# Mutating a nanobody against an Asticcacaulis antirestriction protein

The target, an antirestriction protein from Asticcacaulis: MSQALVAAVSPITLIPDEERGSFIPKLLPGVPLIMAENYIFDILSNLCRDYRGGLWNYYRTHNGALYSAPTGYGQMRLMCDGNFFDDEMSEDAAGIVATLFTLSHLSFRYPSDAIATNYEKLREFSYRHPESVLISRAID

The starting nanobody, numbered sequentially along its chain: QVQLQESGGGLVQAGGSLRLSCVASGRTLSKYDNVWFRQAPGKERKFVAAIFLRVAIYAESVKGRFTISRDNAKNTVHLQMNSLKPEDTAVYYCHSRKSLRGPSYWGKGTQVTVSS

Predicted structure:
């Protein structure tokens, strides 16, 4: 019953302004706050030459994953030479890609079940995203 | 199948420098997280440094002294170790992982000994 009701609602929920302060500690528990914030920005900057900073929205997916995405860019060109990826995607998809890379890479220094669980849930969510093929190509 | 080979270890006086290299065969390292770990005698392996794309993270104990880098053309990851201390003495292992739950690979390790 309750899962059917959740599935009939929006696939993502924007984290309201009053809850933004607790988002990064929930996304990356055990990671120092300044490190966590800088890392995801650095990852996106490395993937997207046109990224110049700015405001990010924070989201919770219907299956319980957390991710952040930049705002104000629309389509973003991401380049990952190691994956032979050079293509455009929405800022929402770019945010998912950056969050997945962040969770995976920071898990080496800051291992935790919470980071692993968020990665798995966000990966599952990404398969149903309208840009799932682009996301998969970018992180594969 | 990825195979990793470390080199560049050895004996060095405190305050000295060494440069470790990790060469991969079979697969392109740029598709993977590339990590250095170290293991002192009787201790667990501990994280040293990691690089993904051009973004590096470091253990607090080595920040400012060690630099990780990747040469994609040579499929090689480097760890430049400066201002070495006796507590840096360990076997250093190269590690590559595609993703958090993906396949991962370890080298056989290279010994670094820092004398006081």

All structures and binding effects here are computational predictions, not experimental measurements.

## Arg97 to Lys and Leu100 to Val

Mutating nanobody CDR3 residues Arg97 to Lys and Leu100 to Val is predicted to weaken binding sharply. Lysine still lies against target Phe108 but loses arginine's hydrogen bonds to Ser107 and the Ser104 backbone. The shorter valine gives up target Ser107, Ala116 and its backbone bond to Ser104. The starting design remains the incumbent.

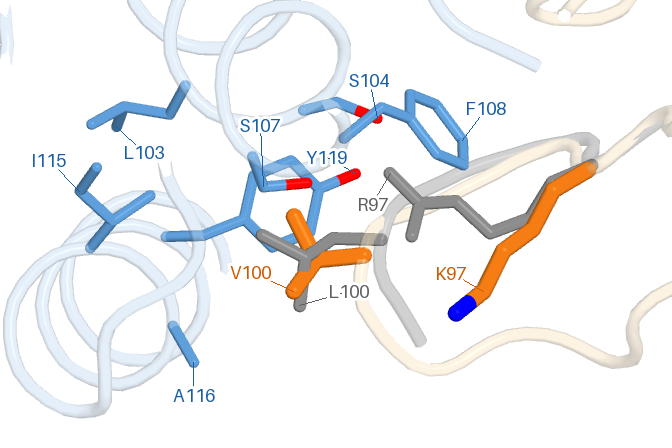
Arg97 to Lys and Leu100 to Val near target Ser104, Ser107 and Phe108, with old side chains gray, new ones orange and target residues blue. Throughout, dashed lines are the polar contacts of just the one model drawn; the text counts only contacts that most of the models share.

## Ile57 to Gln and Arg97 to Gly

Ile57 to Gln, in CDR2, with Arg97 to Gly is predicted to weaken binding. Glutamine trades isoleucine's packing against target Met35, Tyr39, His105 and Leu106 for a hydrogen bond to the His105 backbone. Glycine makes no lasting contact, and neighboring Leu100 lets go of target Ser104.

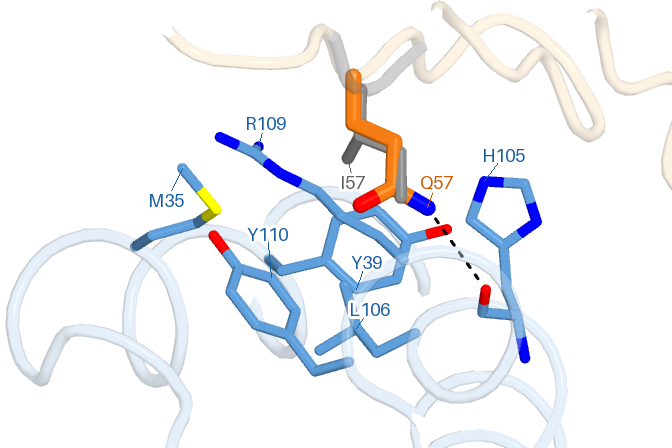
Ile57 to Gln beside target Met35, Tyr39, His105 and Leu106.

## Val35 to Leu and Val55 to Asn

Val35 to Leu in CDR1 and Val55 to Asn in CDR2 are together predicted to weaken binding greatly. The valines originally touch target Phe108 and the Tyr39, Asp42 and Ile43 patch, respectively. The mutant cannot be placed reliably on the target, so its contacts offer no explanation.

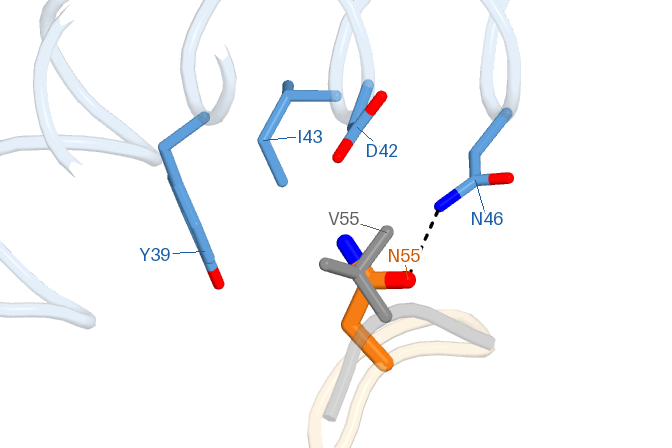
Val55 to Asn beside target Tyr39, Asp42, Ile43 and Asn46.

## Tyr58 to Ile and Arg97 to Leu

With Tyr58 to Ile in CDR2 and Arg97 to Leu, binding is predicted to weaken severely. Again the bound arrangement is uncertain. Leucine's side chain cannot supply arginine's hydrogen bonds, but the fate of Tyr58's backbone bond to target Arg109 is unknown.

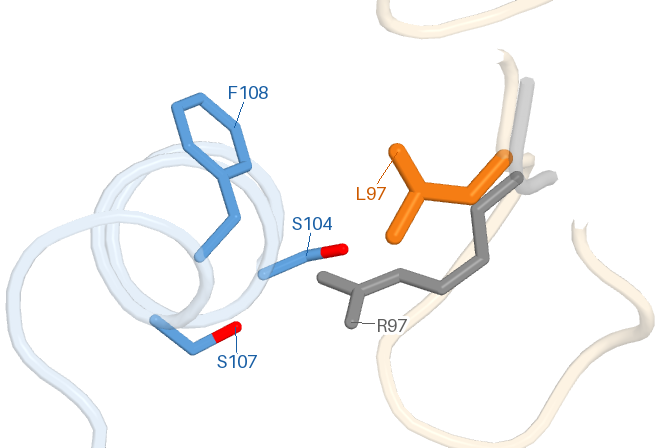
Arg97 to Leu beside target Ser104, Ser107 and Phe108.

## Asp33 to Ser and Ser99 to Asn

Asp33 to Ser in CDR1, paired with Ser99 to Asn in CDR3, is predicted to strengthen binding. Serine loses aspartate's hydrogen bond to target Ser104 but keeps the bond to His105 and the contact with Phe108, perhaps more cheaply, since no charge must be desolvated. Asn99 rests against target Tyr119, which Ser99 only grazed. Either could be responsible, and both carry forward in the new incumbent.

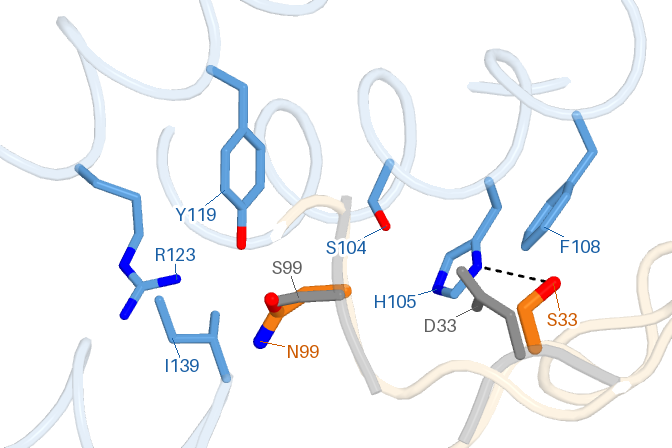
Asp33 to Ser and Ser99 to Asn with target Ser104, His105, Phe108 and Tyr119.

## Phe52 to Pro and Arg54 to His

Two CDR2 mutations, Phe52 to Pro and Arg54 to His, are predicted to weaken binding substantially. Phenylalanine spans target Ile43, Phe101 and His105, whereas proline reaches only His105. His54 still touches target Asn46 but without the backbone hydrogen bond, and nanobody Ser33 loses target His105. New contacts elsewhere apparently cannot compensate.

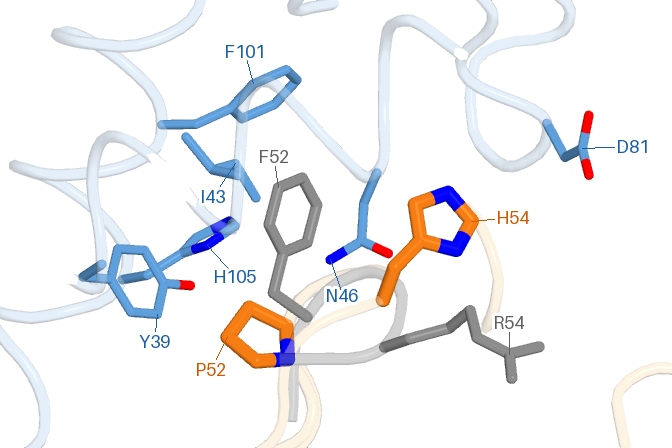
Phe52 to Pro and Arg54 to His near target Ile43, Asn46, Phe101 and His105.

## Arg97 to Tyr and Leu100 to Gly

Combining Arg97 to Tyr with Leu100 to Gly is predicted to weaken binding by a wide margin. Tyrosine meets target Phe108 without reproducing arginine's hydrogen bonds. Glycine, lacking a side chain, abandons target Tyr119 and only brushes Ser104, no longer bonding to it.

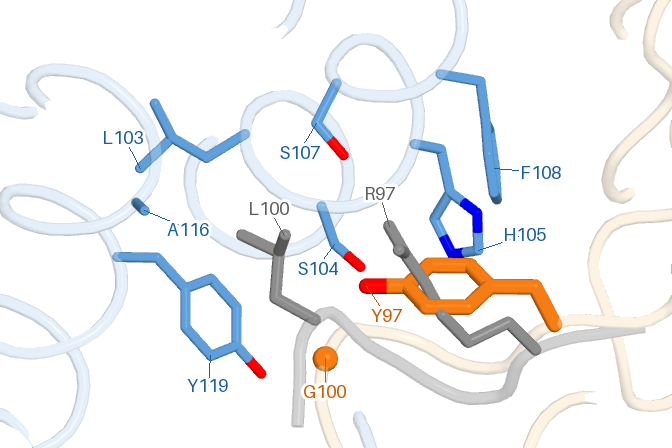
Arg97 to Tyr and Leu100 to Gly near target Ser104, Ser107, Phe108 and Tyr119.

## Val55 to Ile and Arg101 to Phe

The mutant carrying Val55 to Ile and, in CDR3, Arg101 to Phe is predicted to strengthen binding. Isoleucine keeps target Tyr39, Asp42 and Ile43 and extends to Asn46. Phenylalanine forfeits the salt bridge to target Glu120 but lies across Ala116, Tyr119 and Glu120, while nanobody Leu100 regains a contact with target Ser107. Broader nonpolar packing plausibly outweighs the ion pair, though the mutations' shares cannot be separated. Both join the incumbent.

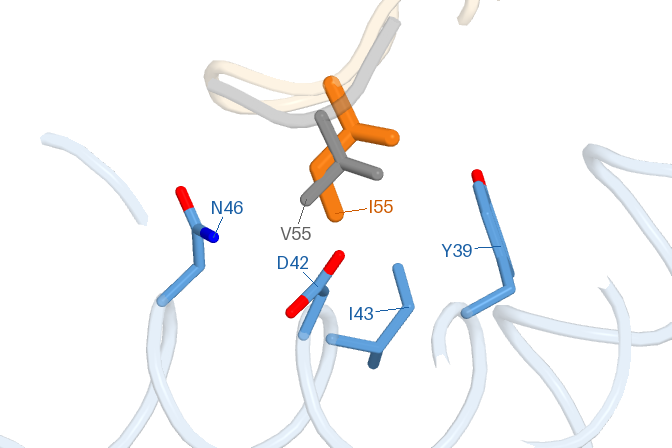
Val55 to Ile beside target Tyr39, Asp42, Ile43 and Asn46.

## Ser33 to Asn and Leu100 to Lys

Binding is predicted to weaken markedly with Ser33 to Asn and Leu100 to Lys. Asparagine preserves the hydrogen bond to target His105. Lysine keeps target Ala116 and Tyr119 but leaves Ser104 and Ser107, and nanobody Arg97 loses its bonds to those same serines. This suggests that position 100 helps seat the loop.

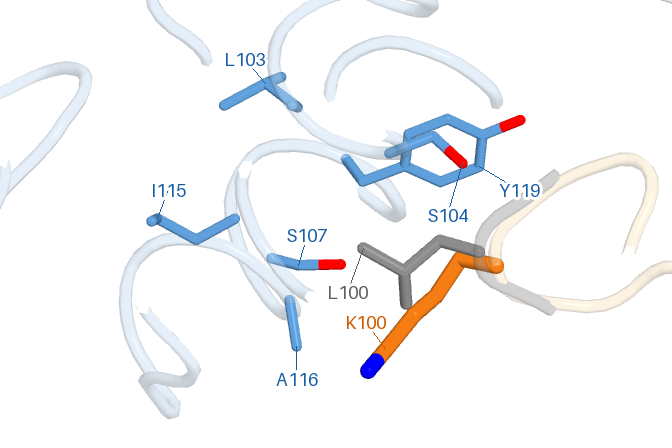
Leu100 to Lys near target Ser104, Ser107, Ala116 and Tyr119.

## Ile57 to Ala and Tyr58 to Asp

Ile57 to Ala alongside Tyr58 to Asp is predicted to weaken binding heavily. Alanine falls short of target Met35, His105 and Leu106 and merely skims Arg109. Asp58 retains the backbone hydrogen bond to target Arg109, so lost hydrophobic packing at 57 seems the likelier cause.

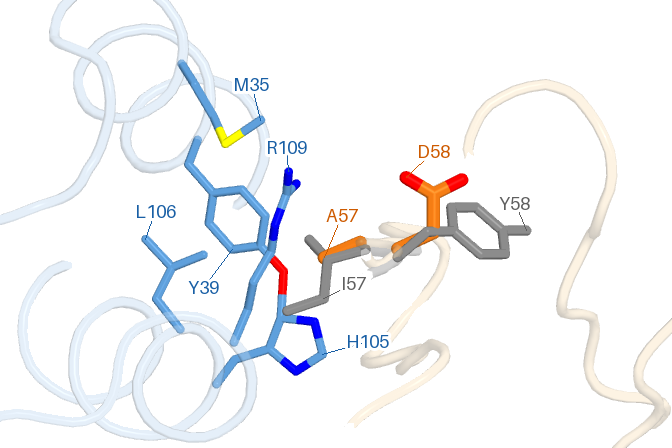
Ile57 to Ala and Tyr58 to Asp with target Met35, His105, Leu106 and Arg109.

## Ser33 to Gly and Arg97 to Phe

Together, Ser33 to Gly and Arg97 to Phe are predicted to weaken binding steeply. Glycine drops the hydrogen bond to target His105. Phenylalanine contacts target His105 and Phe108 but has no donor for Ser104 or Ser107. As with tyrosine, a ring seems a poor substitute for arginine's polar tip.

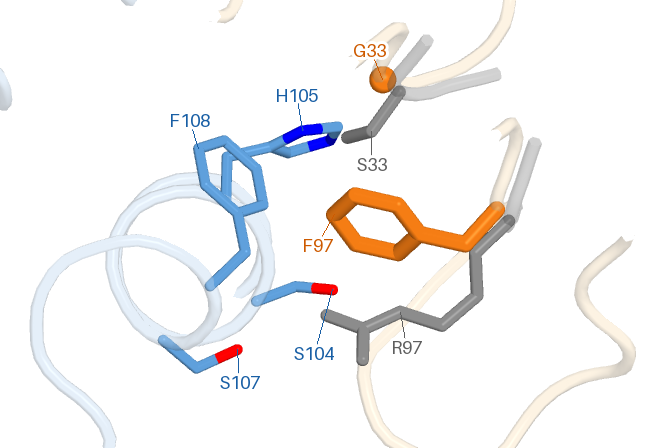
Ser33 to Gly and Arg97 to Phe beside target Ser104, His105, Ser107 and Phe108.

## Leu53 to Gly and Leu100 to Val

Changing CDR2 Leu53 to Gly and Leu100 to Val is predicted to weaken binding considerably. Glycine surrenders target Leu47 and hardly reaches Asn46. Valine holds target Ser104, Ala116 and Tyr119 but loses Ser107 and the backbone bond to Ser104. Both loops shed nonpolar bulk, probably loosening the fit.

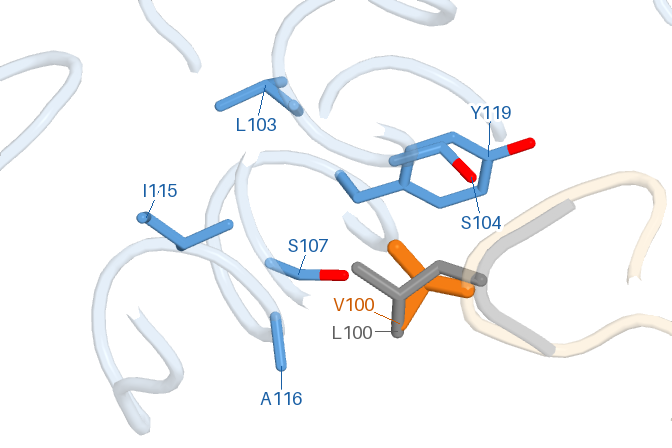
Leu100 to Val near target Ser104, Ser107, Ala116 and Tyr119.

## Ala50 to Leu and Leu100 to His

For Ala50 to Leu in CDR2 with Leu100 to His, binding is predicted to weaken drastically. Leu50 gains packing against target His105 and Phe108, but nanobody Ser33 and Ile57 lose contacts nearby, possibly through crowding. Histidine misses target Ser107, Ala116 and the backbone bond to Ser104, while nanobody Arg97 stops bonding to Ser107.

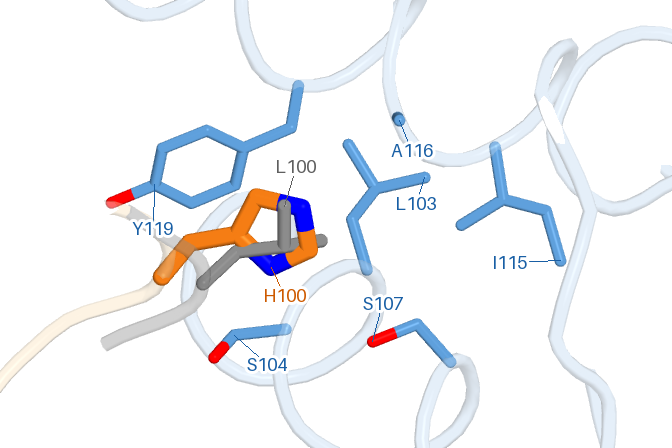
Leu100 to His near target Ser104, Ser107, Ala116 and Tyr119.

## Asn99 to Gln and Leu100 to Val

Asn99 to Gln with Leu100 to Val is predicted to weaken binding, though less drastically. The longer glutamine hydrogen-bonds to target Tyr119 and the Ile139 backbone. Valine this time keeps the backbone bond to target Ser104 but lacks Ser107 and Ala116. The added polar contacts seem not to repay the lost packing.

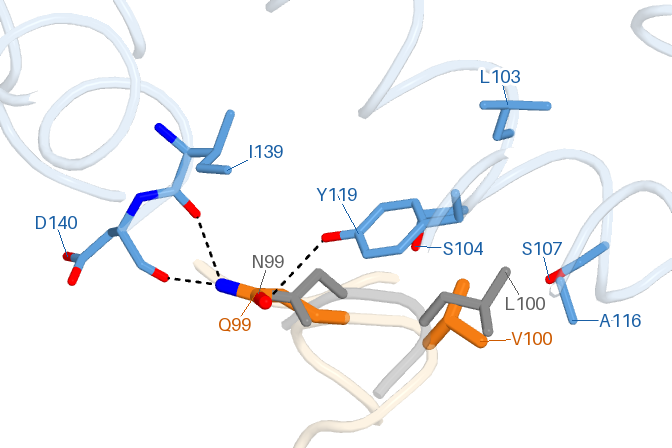
Asn99 to Gln and Leu100 to Val with target Ser104, Ala116, Tyr119 and Ile139.

## Val35 to Leu and Phe52 to Ile

Pairing Val35 to Leu with Phe52 to Ile is predicted to weaken binding strongly. Leu35 still touches target Phe108, but nanobody Phe37 no longer does, hinting at crowding. Ile52 keeps target Phe101 and His105 yet, like proline, misses Ile43. Nanobody Ser33 also loses its bond to target His105.

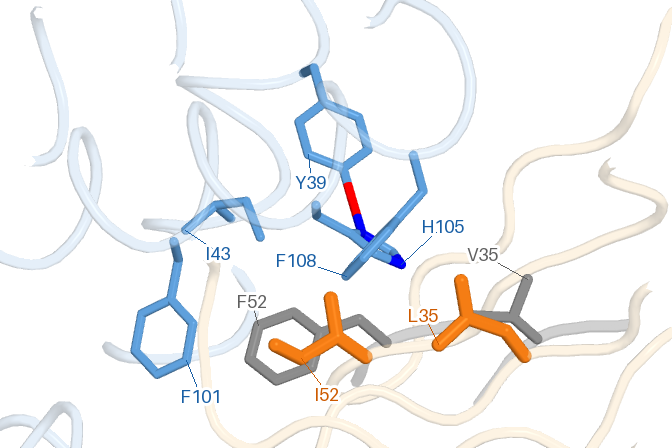
Val35 to Leu and Phe52 to Ile near target Ile43, Phe101, His105 and Phe108.

## The final design and what the target wants

The best design carries Asp33 to Ser, Val55 to Ile, Ser99 to Asn and Arg101 to Phe. It has a confidently modelled interface and is predicted to bind far more strongly than the start.

Its sequence: QVQLQESGGGLVQAGGSLRLSCVASGRTLSKYSNVWFRQAPGKERKFVAAIFLRIAIYAESVKGRFTISRDNAKNTVHLQMNSLKPEDTAVYYCHSRKNLFGPSYWGKGTQVTVSS

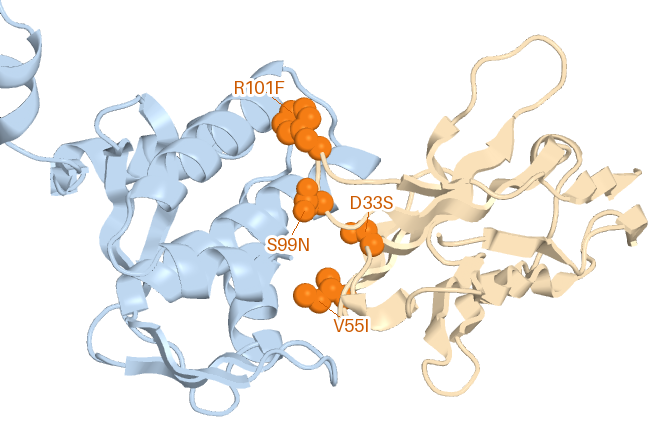
The final complex, with the target pale blue, the nanobody pale orange and side chains that differ from the start as orange spheres.

Because mutations came in pairs, preferences at single positions are inferences. The predictions favor a nanobody that grips the target helix running from Phe101 to Arg109. Nanobody Val35, Phe37, Phe47 and His95 surround target Phe108. Position 97 appears to need arginine, which also touches that ring while bonding to target Ser104 and Ser107. At 33, a small neutral side chain bonding to target His105 is favored.

On either side, the predictions favor hydrophobic side chains with enough reach. In CDR2, Phe52, Leu53, Ile55 and Ile57 cover target Met35, Tyr39, Ile43, Leu47 and Leu106. In CDR3, Leu100 and Phe101 cover target Ala116 and Tyr119, with Asn99 alongside, and the salt bridge to target Glu120 looks dispensable.

The predictions argue against replacing nanobody Arg97 or Leu100, even conservatively, and against trimming Phe52, Leu53 or Ile57. They also disfavor extra bulk at 35 or 50, and trading nonpolar packing for new hydrogen bonds.